Swapping side chains in a nanobody against HigA

The target was a bacterial addiction module antidote protein of the HigA family.

Target sequence: MWRTTMVTKTNAYPDVAIHPGEYLTEEIEARGISQKELARRMGRPLNAINEIINGKKSITAETALQLEEVMPEIPARFWLNLETDYQLTRALINKSTKAA

Starting nanobody, numbered sequentially along its chain: QLQLVETGGGLVKPGGSLRLSCVVSGFSVYHRPMAWVRQAPGKELEWVSSIFALFGATYYEDSVKGRFTISTDNAKNTLYLQMSSLKPEDTAVYYCARGKGLLYAPGARYDHWGQGTQVTVSS

The two are predicted to dock like this:
């Protein structure tokens, strides 16, 4: 049984899991900030920032607060909501494929 | 490919209402910052309103607050602008745009645009 009923004909993308690192990449590019400069401003190793951006690490509350200090226009809560959406969407996709 | 298509423009009398639609394909309106931007004849582009549906966040330029409402229908992957109490000063081509990054206010950058829909408010 294929799962076409979960994907509508209306071009909706409700089940797309987007890692917060994709948003972070776009945000620092829009600001003209390198990963290295972001890491410096956050007081974090470049490797830690790279792992978040590449989807290898979750954004924790501590990281979200550090991001808000560097980019105060974006509340820490927004970064955590991106992480929650990612984790929930992945879990729902896995549940859908397992139930089939 | 990415496509943003605006509809719903037209001629309306002052005080009237219109709803603009932007049907999106190739990406999710729920997961991206989206905006309406307008250009009046002979004027520069002016940001009108933005939404980041995932966060339930909406933002409005001061002159349209209380008159315009931005929203999405995520099942239809469609962005809306409900305009009421329209004034002649609202006359413009209205564009649907996708924001780059998480920024949304004046100075935000947009990487994809629709072709626009004309709104004319006139007696």
């Amino acid at each position: 049984m294929w799962r076409t009923t979960m994907v509508t004909k209306t071009n909706a993308y409700p089940d797309v899991a987007i890692h917060p690192g994709e948003y972070l990449t776009e945000e620092i590019e829009a600001r003209g900030i390198s990963q290295k400069e972001l890491a410096r401003r956050m007081g974090r190793p470049l490797n830690a920032i790279n792992e978040i951006i590449n989807g290898k690490k979750s954004i924790t509350a501590e990281t979200a607060l550090q991001l808000e200090e560097v980019m105060p226009e974006i509340p820490a809560r927004f970064w955590l909501n991106l992480e929650t959406d990612y984790q929930l969407t992945r879990a729902l996709i896995n549940k859908s494929t397992k139930a089939a | 490919q990415l496509q943003l298509v605006e509809t719903g423009g037209g001629l309306v009398k002052p005080g009237g209402s219109l709803r603009l639609s932007c049907v999106v394909s190739g990406f999710s309106v729920y997961h991206r910052p989206m905006a309406w931007v307008r250009q009046a004849p002979g004027k520069e582009l002016e940001w009108v309103s933005s939404i980041f549906a995932l966060f339930g966040a909406t933002y409005y330029e001061d002159s349209v607050k209380g008159r315009f409402t931005i929203s999405t229908d995520n099942a239809k992957n469609t962005l809306y602008l409900q305009m009421s109490s329209l004034k002649p000063e609202d006359t413009a081509v209205y564009y649907c745009a996708r924001g780059k990054g998480l920024l949304y206010a004046p100075g935000a950058r947009y990487d994809h645009w629709g072709q626009g829909t004309q709104v004319t408010v006139s007696s």

Every structure here, and every gain, loss or tie in binding, was estimated by computation rather than measured.

1. The first mutant carried p.Leu103Phe in the binder's CDR3 loop, where leucine only grazed the target's Glu27 and Arg31. The swap's predicted effect was to leave binding about as it was. The binder shifted, the new ring rested against target Glu73, and binder Asp111 came near the like-charged target Glu26. Extra packing and repulsion may have cancelled out. The starting nanobody remained the working design.

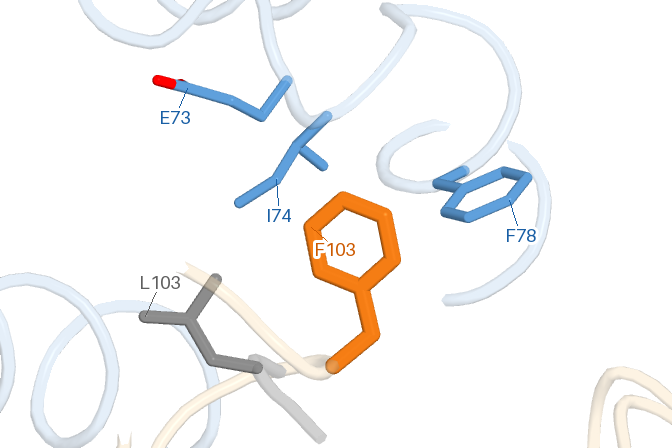
The p.Leu103Phe swap near target Glu73, Ile74 and Phe78, with the old binder laid onto the new pose, the old side chain gray, the new one orange and target residues blue. In every panel, a dashed line is a polar contact in that particular model; the text goes by what most predictions agree on, which may be fewer bonds.

2. In CDR2, p.Leu54Arg replaced a leucine that lay against the target's Leu82 and Asp85. Checked in silico, it looked like a downgrade and was dropped. The mutant could not be placed reliably on the target. Arginine might seem a natural partner for Asp85, but the site probably depended more on compact, nonpolar contact with Leu82.

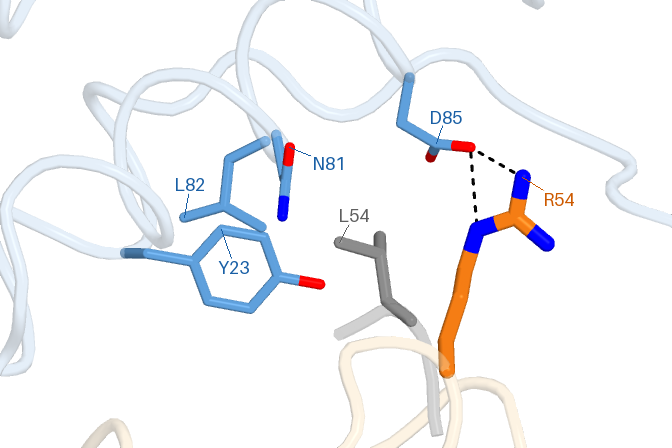
The p.Leu54Arg swap beside target Tyr23, Asn81, Leu82 and Asp85.

3. Two CDR2 swaps came together, p.Phe52Arg and p.Phe55Tyr. Binder Phe52 had touched target Tyr23, while Phe55 had covered target Phe78, Asn81 and Leu82. This mutant was predicted to bind worse and was set aside. No dependable pose emerged. Adding a charge and a hydroxyl to a largely hydrophobic contact could have been costly, though neither swap could be blamed individually.

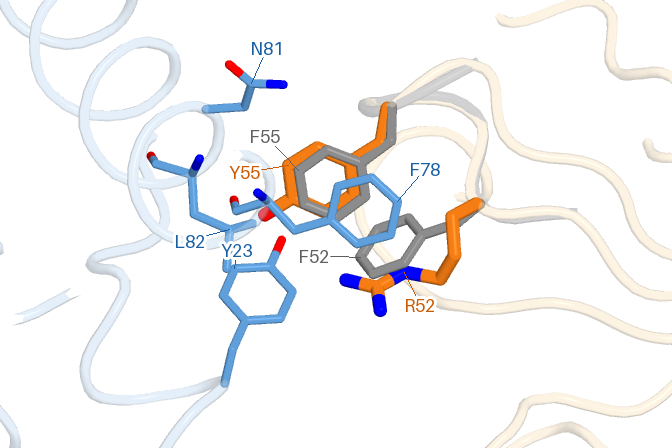
The p.Phe52Arg and p.Phe55Tyr mutant laid onto the earlier design's pose, with target Tyr23, Phe78, Asn81 and Leu82.

4. The CDR1 swap p.Gly26Tyr put a large ring where glycine had made no consistent contact with the target. In the model, the mutant associated about as readily as the working design, which stayed unchanged. The pose moved, but tyrosine found no lasting partner either, suggesting that there was room for the ring and little for it to do.

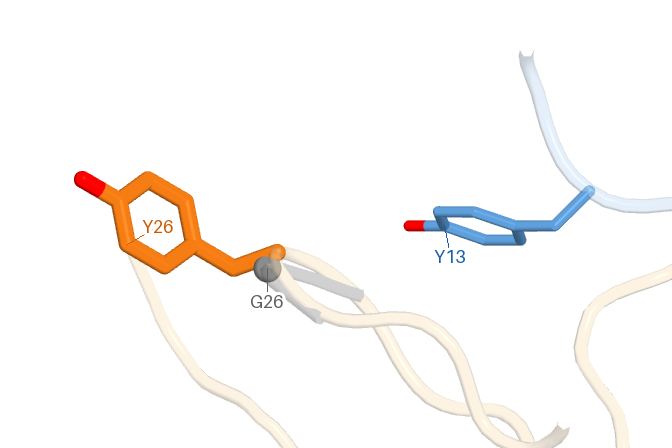
The p.Gly26Tyr swap and target Tyr13, with the old binder laid onto the new pose.

5. Nearby, p.Ser28Arg lengthened a CDR1 residue that leaned on the target's Tyr13. Predicted affinity stayed about level, and serine was kept. Despite a shift in pose, arginine met the same Tyr13 and formed no salt bridge, so its extra reach and charge apparently bought nothing.

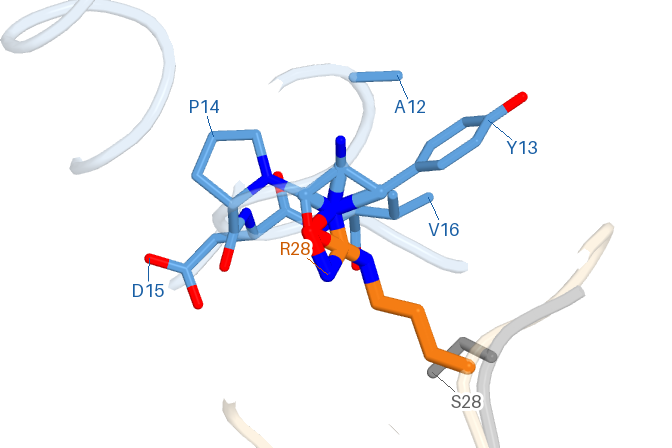
The p.Ser28Arg swap alongside the target stretch from Ala12 to Val16, including Tyr13.

6. This mutant paired p.Phe55Ala in CDR2 with p.Tyr104Leu in CDR3. Phe55 had sat against target Phe78, Asn81 and Leu82, whereas Tyr104 had no stable contact. Together the swaps strengthened predicted binding, and both entered the working design. In a shifted pose, Ala55 still touched Phe78 and made a backbone hydrogen bond with Asn81. The binder's Leu104 and Ala57 also reached Phe78, its Phe52 met Leu82, and its Tyr30 hydrogen-bonded to target Asp85. Smaller side chains may have let the two loops close around Phe78, but the credit belonged to the pair.

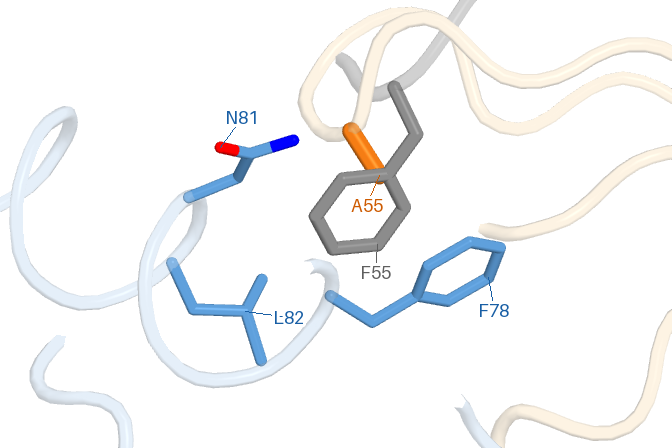
The p.Phe55Ala swap with target Phe78, Asn81 and Leu82.

7. Next, p.His31Arg in CDR1 was combined with p.Leu103Phe in CDR3. His31 had contacted target Pro14 and Ile18 and made a backbone hydrogen bond to target Tyr23, while Leu103 now rested on target Glu73. Computationally this looked like a wash, and the pair was not adopted. Arg31 kept the Ile18 and Tyr23 contacts, adding a salt bridge to target Asp85 and a hydrogen bond to target Thr89. Phe103 stayed on Glu73, and binder Tyr30 lost its bond to Asp85. That loss, or the bulkier residue at 103, might have offset the new polar contacts.

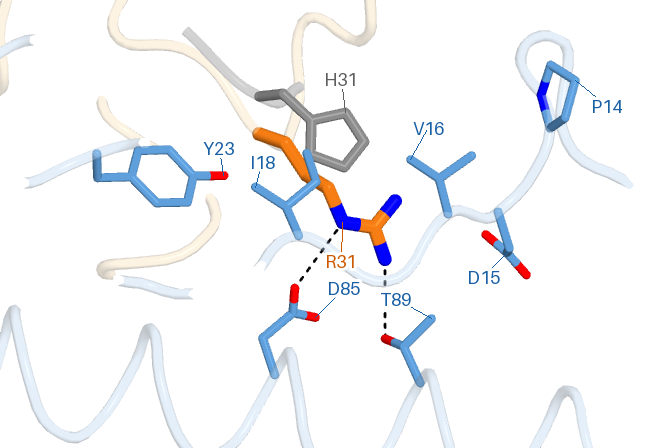
The p.His31Arg swap among target Pro14, Asp15, Ile18, Tyr23, Asp85 and Thr89.

8. With p.Gly101Tyr, a ring replaced a CDR3 glycine that just brushed the target's Glu27. The mutant was expected to bind less well, so glycine stayed. Its position on the target was too uncertain to read contacts from. Possibly the loop ran too close to the target to admit tyrosine, or needed a backbone shape that glycine adopts easily.

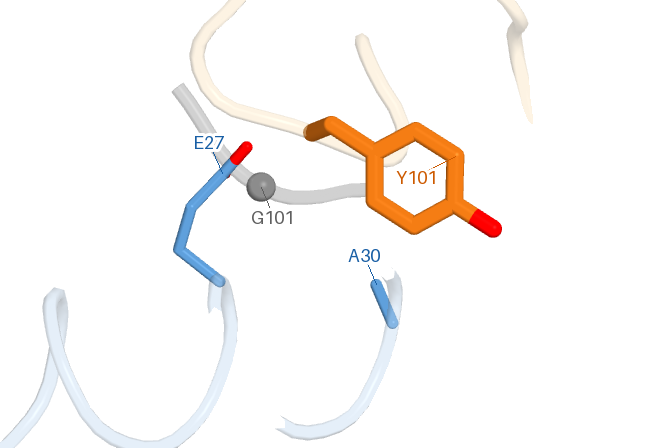
The p.Gly101Tyr swap near target Glu27 and Ala30.

9. Further along CDR3, p.Arg109Gly removed a side chain that made only glancing contact with target Ala30. The modelled mutant associated less readily than the working design and was discarded. Gly109 had no regular partner, the pose changed, and binder Leu104 came away from target Phe78. Arginine may have helped hold the loop in shape, a job poorly suited to flexible glycine.

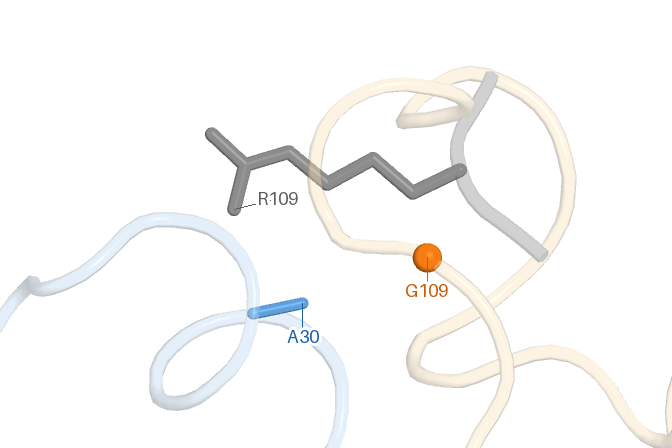
The p.Arg109Gly swap and target Ala30.

10. The swap p.Leu102His altered a CDR3 leucine nestled among the target's Tyr23, Ile74 and Trp79, with a backbone hydrogen bond to target Glu27. It lowered computed affinity and was not kept. Histidine preserved the backbone bond and touched target Ile74 and Phe78, but gave up Tyr23 and Trp79. As the binder moved, its Phe52 lost target Leu82, and its Ala57 and Leu104 lost Phe78. A flat, polar ring probably fitted this hydrophobic hollow poorly, unsettling the neighboring contacts too.

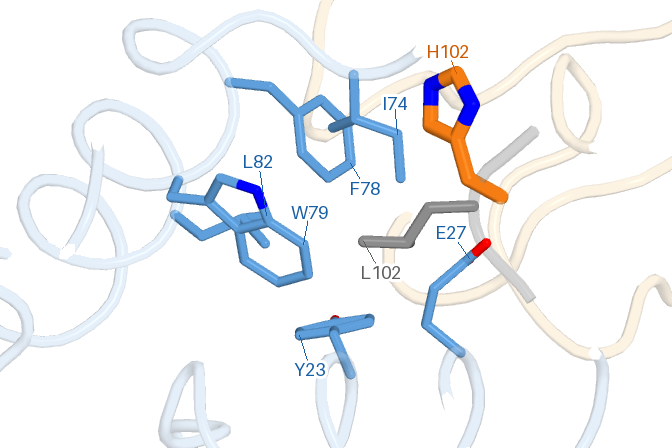
The p.Leu102His swap with target Tyr23, Glu27, Ile74, Phe78, Trp79 and Leu82.

11. Here p.Gly26Phe in CDR1 accompanied p.Phe52Leu in CDR2. Gly26 had no persistent contact, while Phe52 by now spanned target Tyr23, Phe78 and Leu82. The predicted effect was weaker binding, and neither swap was retained. The model gave no trustworthy pose. Since a ring at position 26 had been tolerated in mutant 4, losing the broad aromatic face of Phe52 seemed the likelier cause, although that swap was not tested alone.

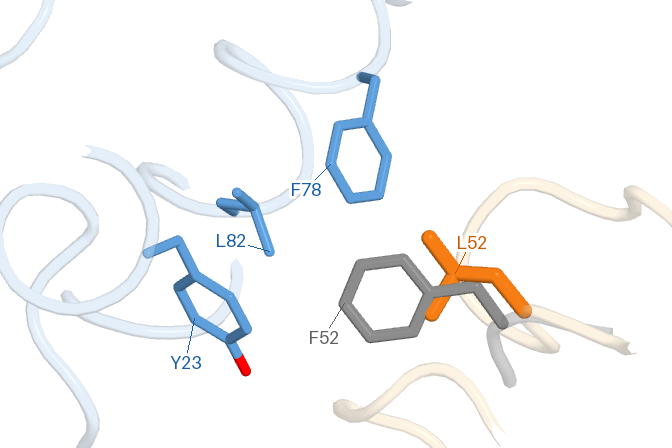
The p.Phe52Leu swap beside target Tyr23, Phe78 and Leu82.

12. Back in CDR1, p.His31Trp enlarged the histidine that lay on target Pro14 and Ile18 and bonded through its backbone to target Tyr23. In silico it came out as a step down, and it was passed over. Tryptophan kept those contacts and added target Val16, but the binder shifted and its Phe52 parted from target Phe78. The rigid double ring may have gained local packing at the expense of the fit elsewhere.

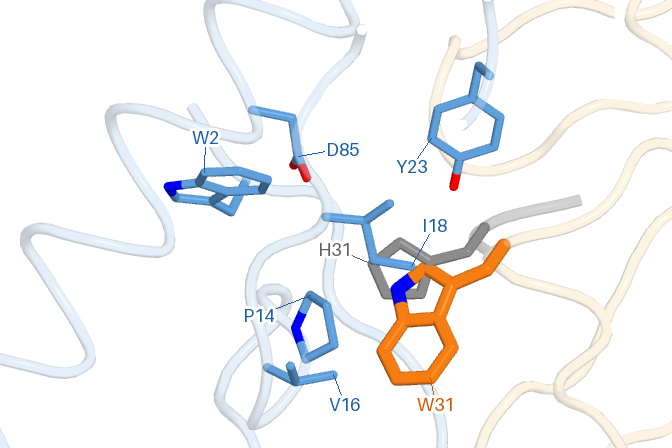
The p.His31Trp swap among target Trp2, Pro14, Val16, Ile18, Tyr23 and Asp85.

13. The swap p.Leu104Ile exchanged a CDR3 leucine resting on target Phe78 for its isomer. This mutant was predicted to bind the target worse, so leucine remained. Isoleucine held no steady contact with the target. The two residues are alike in size and greasiness, but isoleucine branches closer to the backbone, which probably left it the wrong shape to reach Phe78.

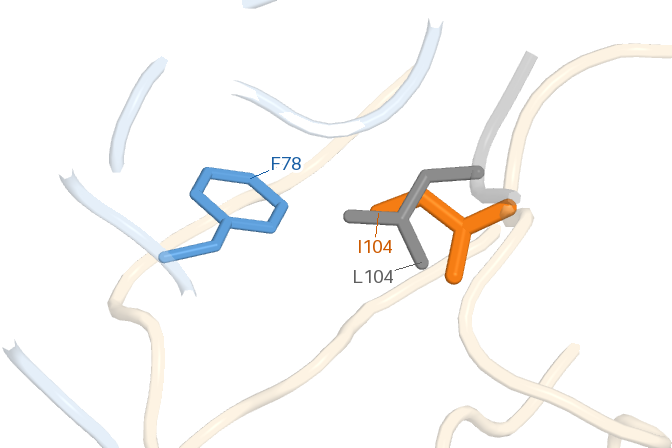
The p.Leu104Ile swap and target Phe78.

14. In CDR1, p.Phe27Tyr added a hydroxyl to a ring that had no sustained contact with the target. By calculation, the mutant associated about as readily as the working design, which kept its phenylalanine. Tyrosine did not engage the target either, so this conservative change presumably went unnoticed at the interface.

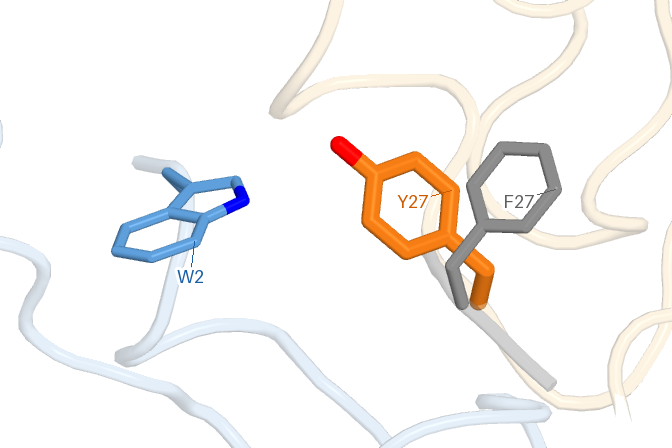
The p.Phe27Tyr swap and target Trp2.

15. This mutant carried p.His31Arg alone, replacing the histidine that touched target Pro14, Ile18 and, through its backbone, Tyr23. The swap raised predicted affinity and joined the working design. Arginine kept the backbone bond, formed salt bridges with target Asp15 and Asp85, lay against Asp85 and hydrogen-bonded to target Thr89. Binder Leu102 gained contact with target Leu82, while binder Tyr30 again lost its bond to Asp85. A long, positive side chain appeared to suit this acidic patch. Comparison with mutant 7 suggested that Phe103 had masked the benefit there, despite being neutral in the starting nanobody.

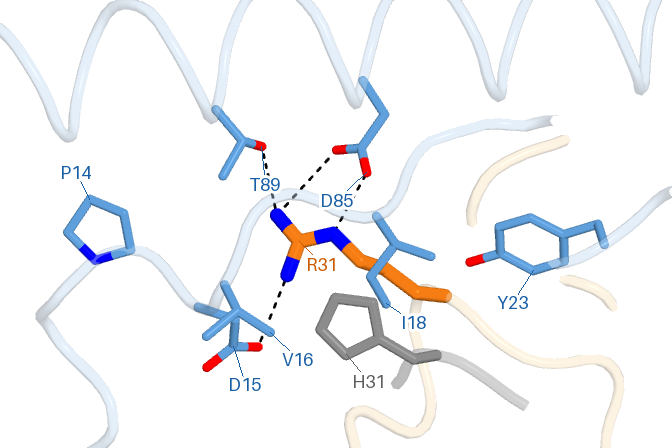
The p.His31Arg swap with target Pro14, Asp15, Val16, Ile18, Tyr23, Asp85 and Thr89.

16. Near the base of CDR3, p.Gly99Val replaced a glycine with no regular target contact. Checked computationally, it looked like a large upgrade and was carried forward. Valine itself only skimmed target Glu26, too little to explain the result. Around it, however, binder Arg32 gained a salt bridge to target Glu22 and contact with target Tyr23, and binder Lys100 settled against Glu26. Valine may have stiffened the loop or filled space beneath it, helping to position those neighbors.

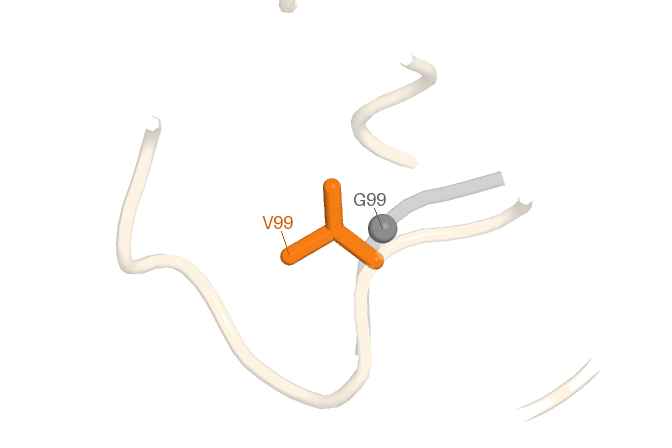
The p.Gly99Val swap, with no target residue close enough to be drawn.

17. The CDR1 swap p.Arg32Tyr replaced an arginine that formed salt bridges with target Glu22 and Glu26 and lay against target Tyr23. The mutant was computed to bind worse, and arginine stayed. Tyrosine touched target Ile18 instead, and binder Gly101 lost a backbone hydrogen bond to Glu26. A neutral ring apparently could not make up for charge pairing along this acidic helix.

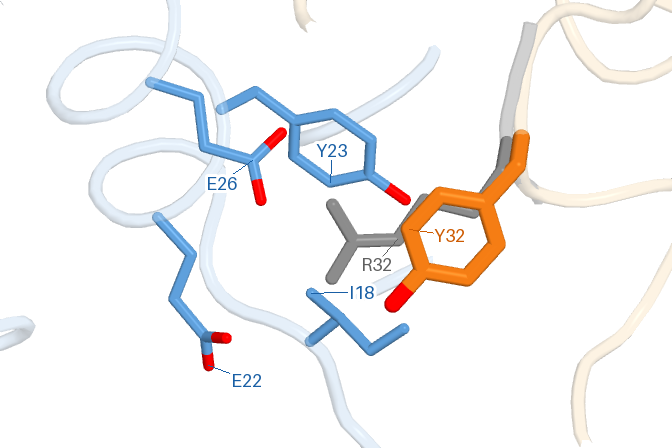
The p.Arg32Tyr swap near target Ile18, Glu22, Tyr23 and Glu26.

18. This mutant joined p.Leu54Tyr in CDR2 with p.Arg109Met in CDR3. Leu54 had contacted target Asn81, Leu82 and Asp85, while Arg109 now rested on target Ala30 and hydrogen-bonded to its backbone. In the model, it associated far less readily than the working design and was rejected. The pose shifted, with Tyr54 meeting target Ile18, Tyr23, Leu82 and Asp85, and Met109 touching Ala30 without the hydrogen bond. Binder Arg31 stopped packing against Asp85, binder Arg32 lost its bridge to target Glu22, and binder Lys100 no longer lay on target Glu26. The larger ring may have pushed the binder out of register, or the missing bond may have loosened CDR3, but the two effects could not be separated.

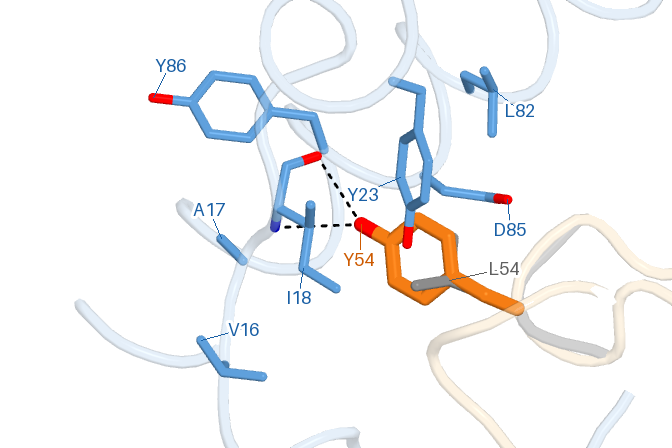
The p.Leu54Tyr swap near target Ile18, Tyr23, Leu82 and Asp85, with the old binder laid onto the new pose.

The best design overall was mutant 16, which carried p.His31Arg, p.Phe55Ala, p.Gly99Val and p.Tyr104Leu. It was predicted to bind far better than the starting nanobody, and its interface was modelled with confidence.

Final sequence: QLQLVETGGGLVKPGGSLRLSCVVSGFSVYRRPMAWVRQAPGKELEWVSSIFALAGATYYEDSVKGRFTISTDNAKNTLYLQMSSLKPEDTAVYYCARVKGLLLAPGARYDHWGQGTQVTVSS

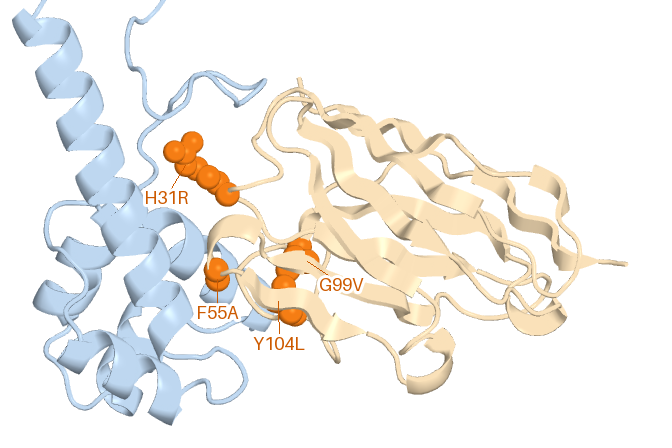
The whole final complex, with the target pale blue, the binder pale orange and the side chains that differ from the start shown as orange spheres.

Against this target, the predictions favored a closely fitted hydrophobic center. Binder Leu102 sat among target Tyr23, Ile74, Trp79 and Leu82, while the binder's Phe52, Ala55, Ala57 and Leu104 gathered around target Phe78, and its Leu54 covered target Asn81, Leu82 and Asp85. Leucine was preferred at 54, 102 and 104 over the alternatives tried. The case for phenylalanine at 52 and a small residue at 55 rested on paired swaps.

Around that center, the predictions favored positive side chains facing the target's acidic helices: binder Arg31 for target Asp85 and Thr89, Arg32 for target Glu22 and Glu26, and Lys100, which was never varied, for target Glu29. They also favored valine at 99, glycine at 101 and arginine at 109, plausibly because these held the CDR3 backbone where it could hydrogen-bond to target Glu26 and Glu27.

Larger side chains at binder positions 26, 27, 28 and 103 offered no predicted gain. The changes to avoid, on these estimates, were polar or charged residues in the hydrophobic center, bulky rings at 31, 101 and possibly 54, and the loss of arginine at 32 or 109.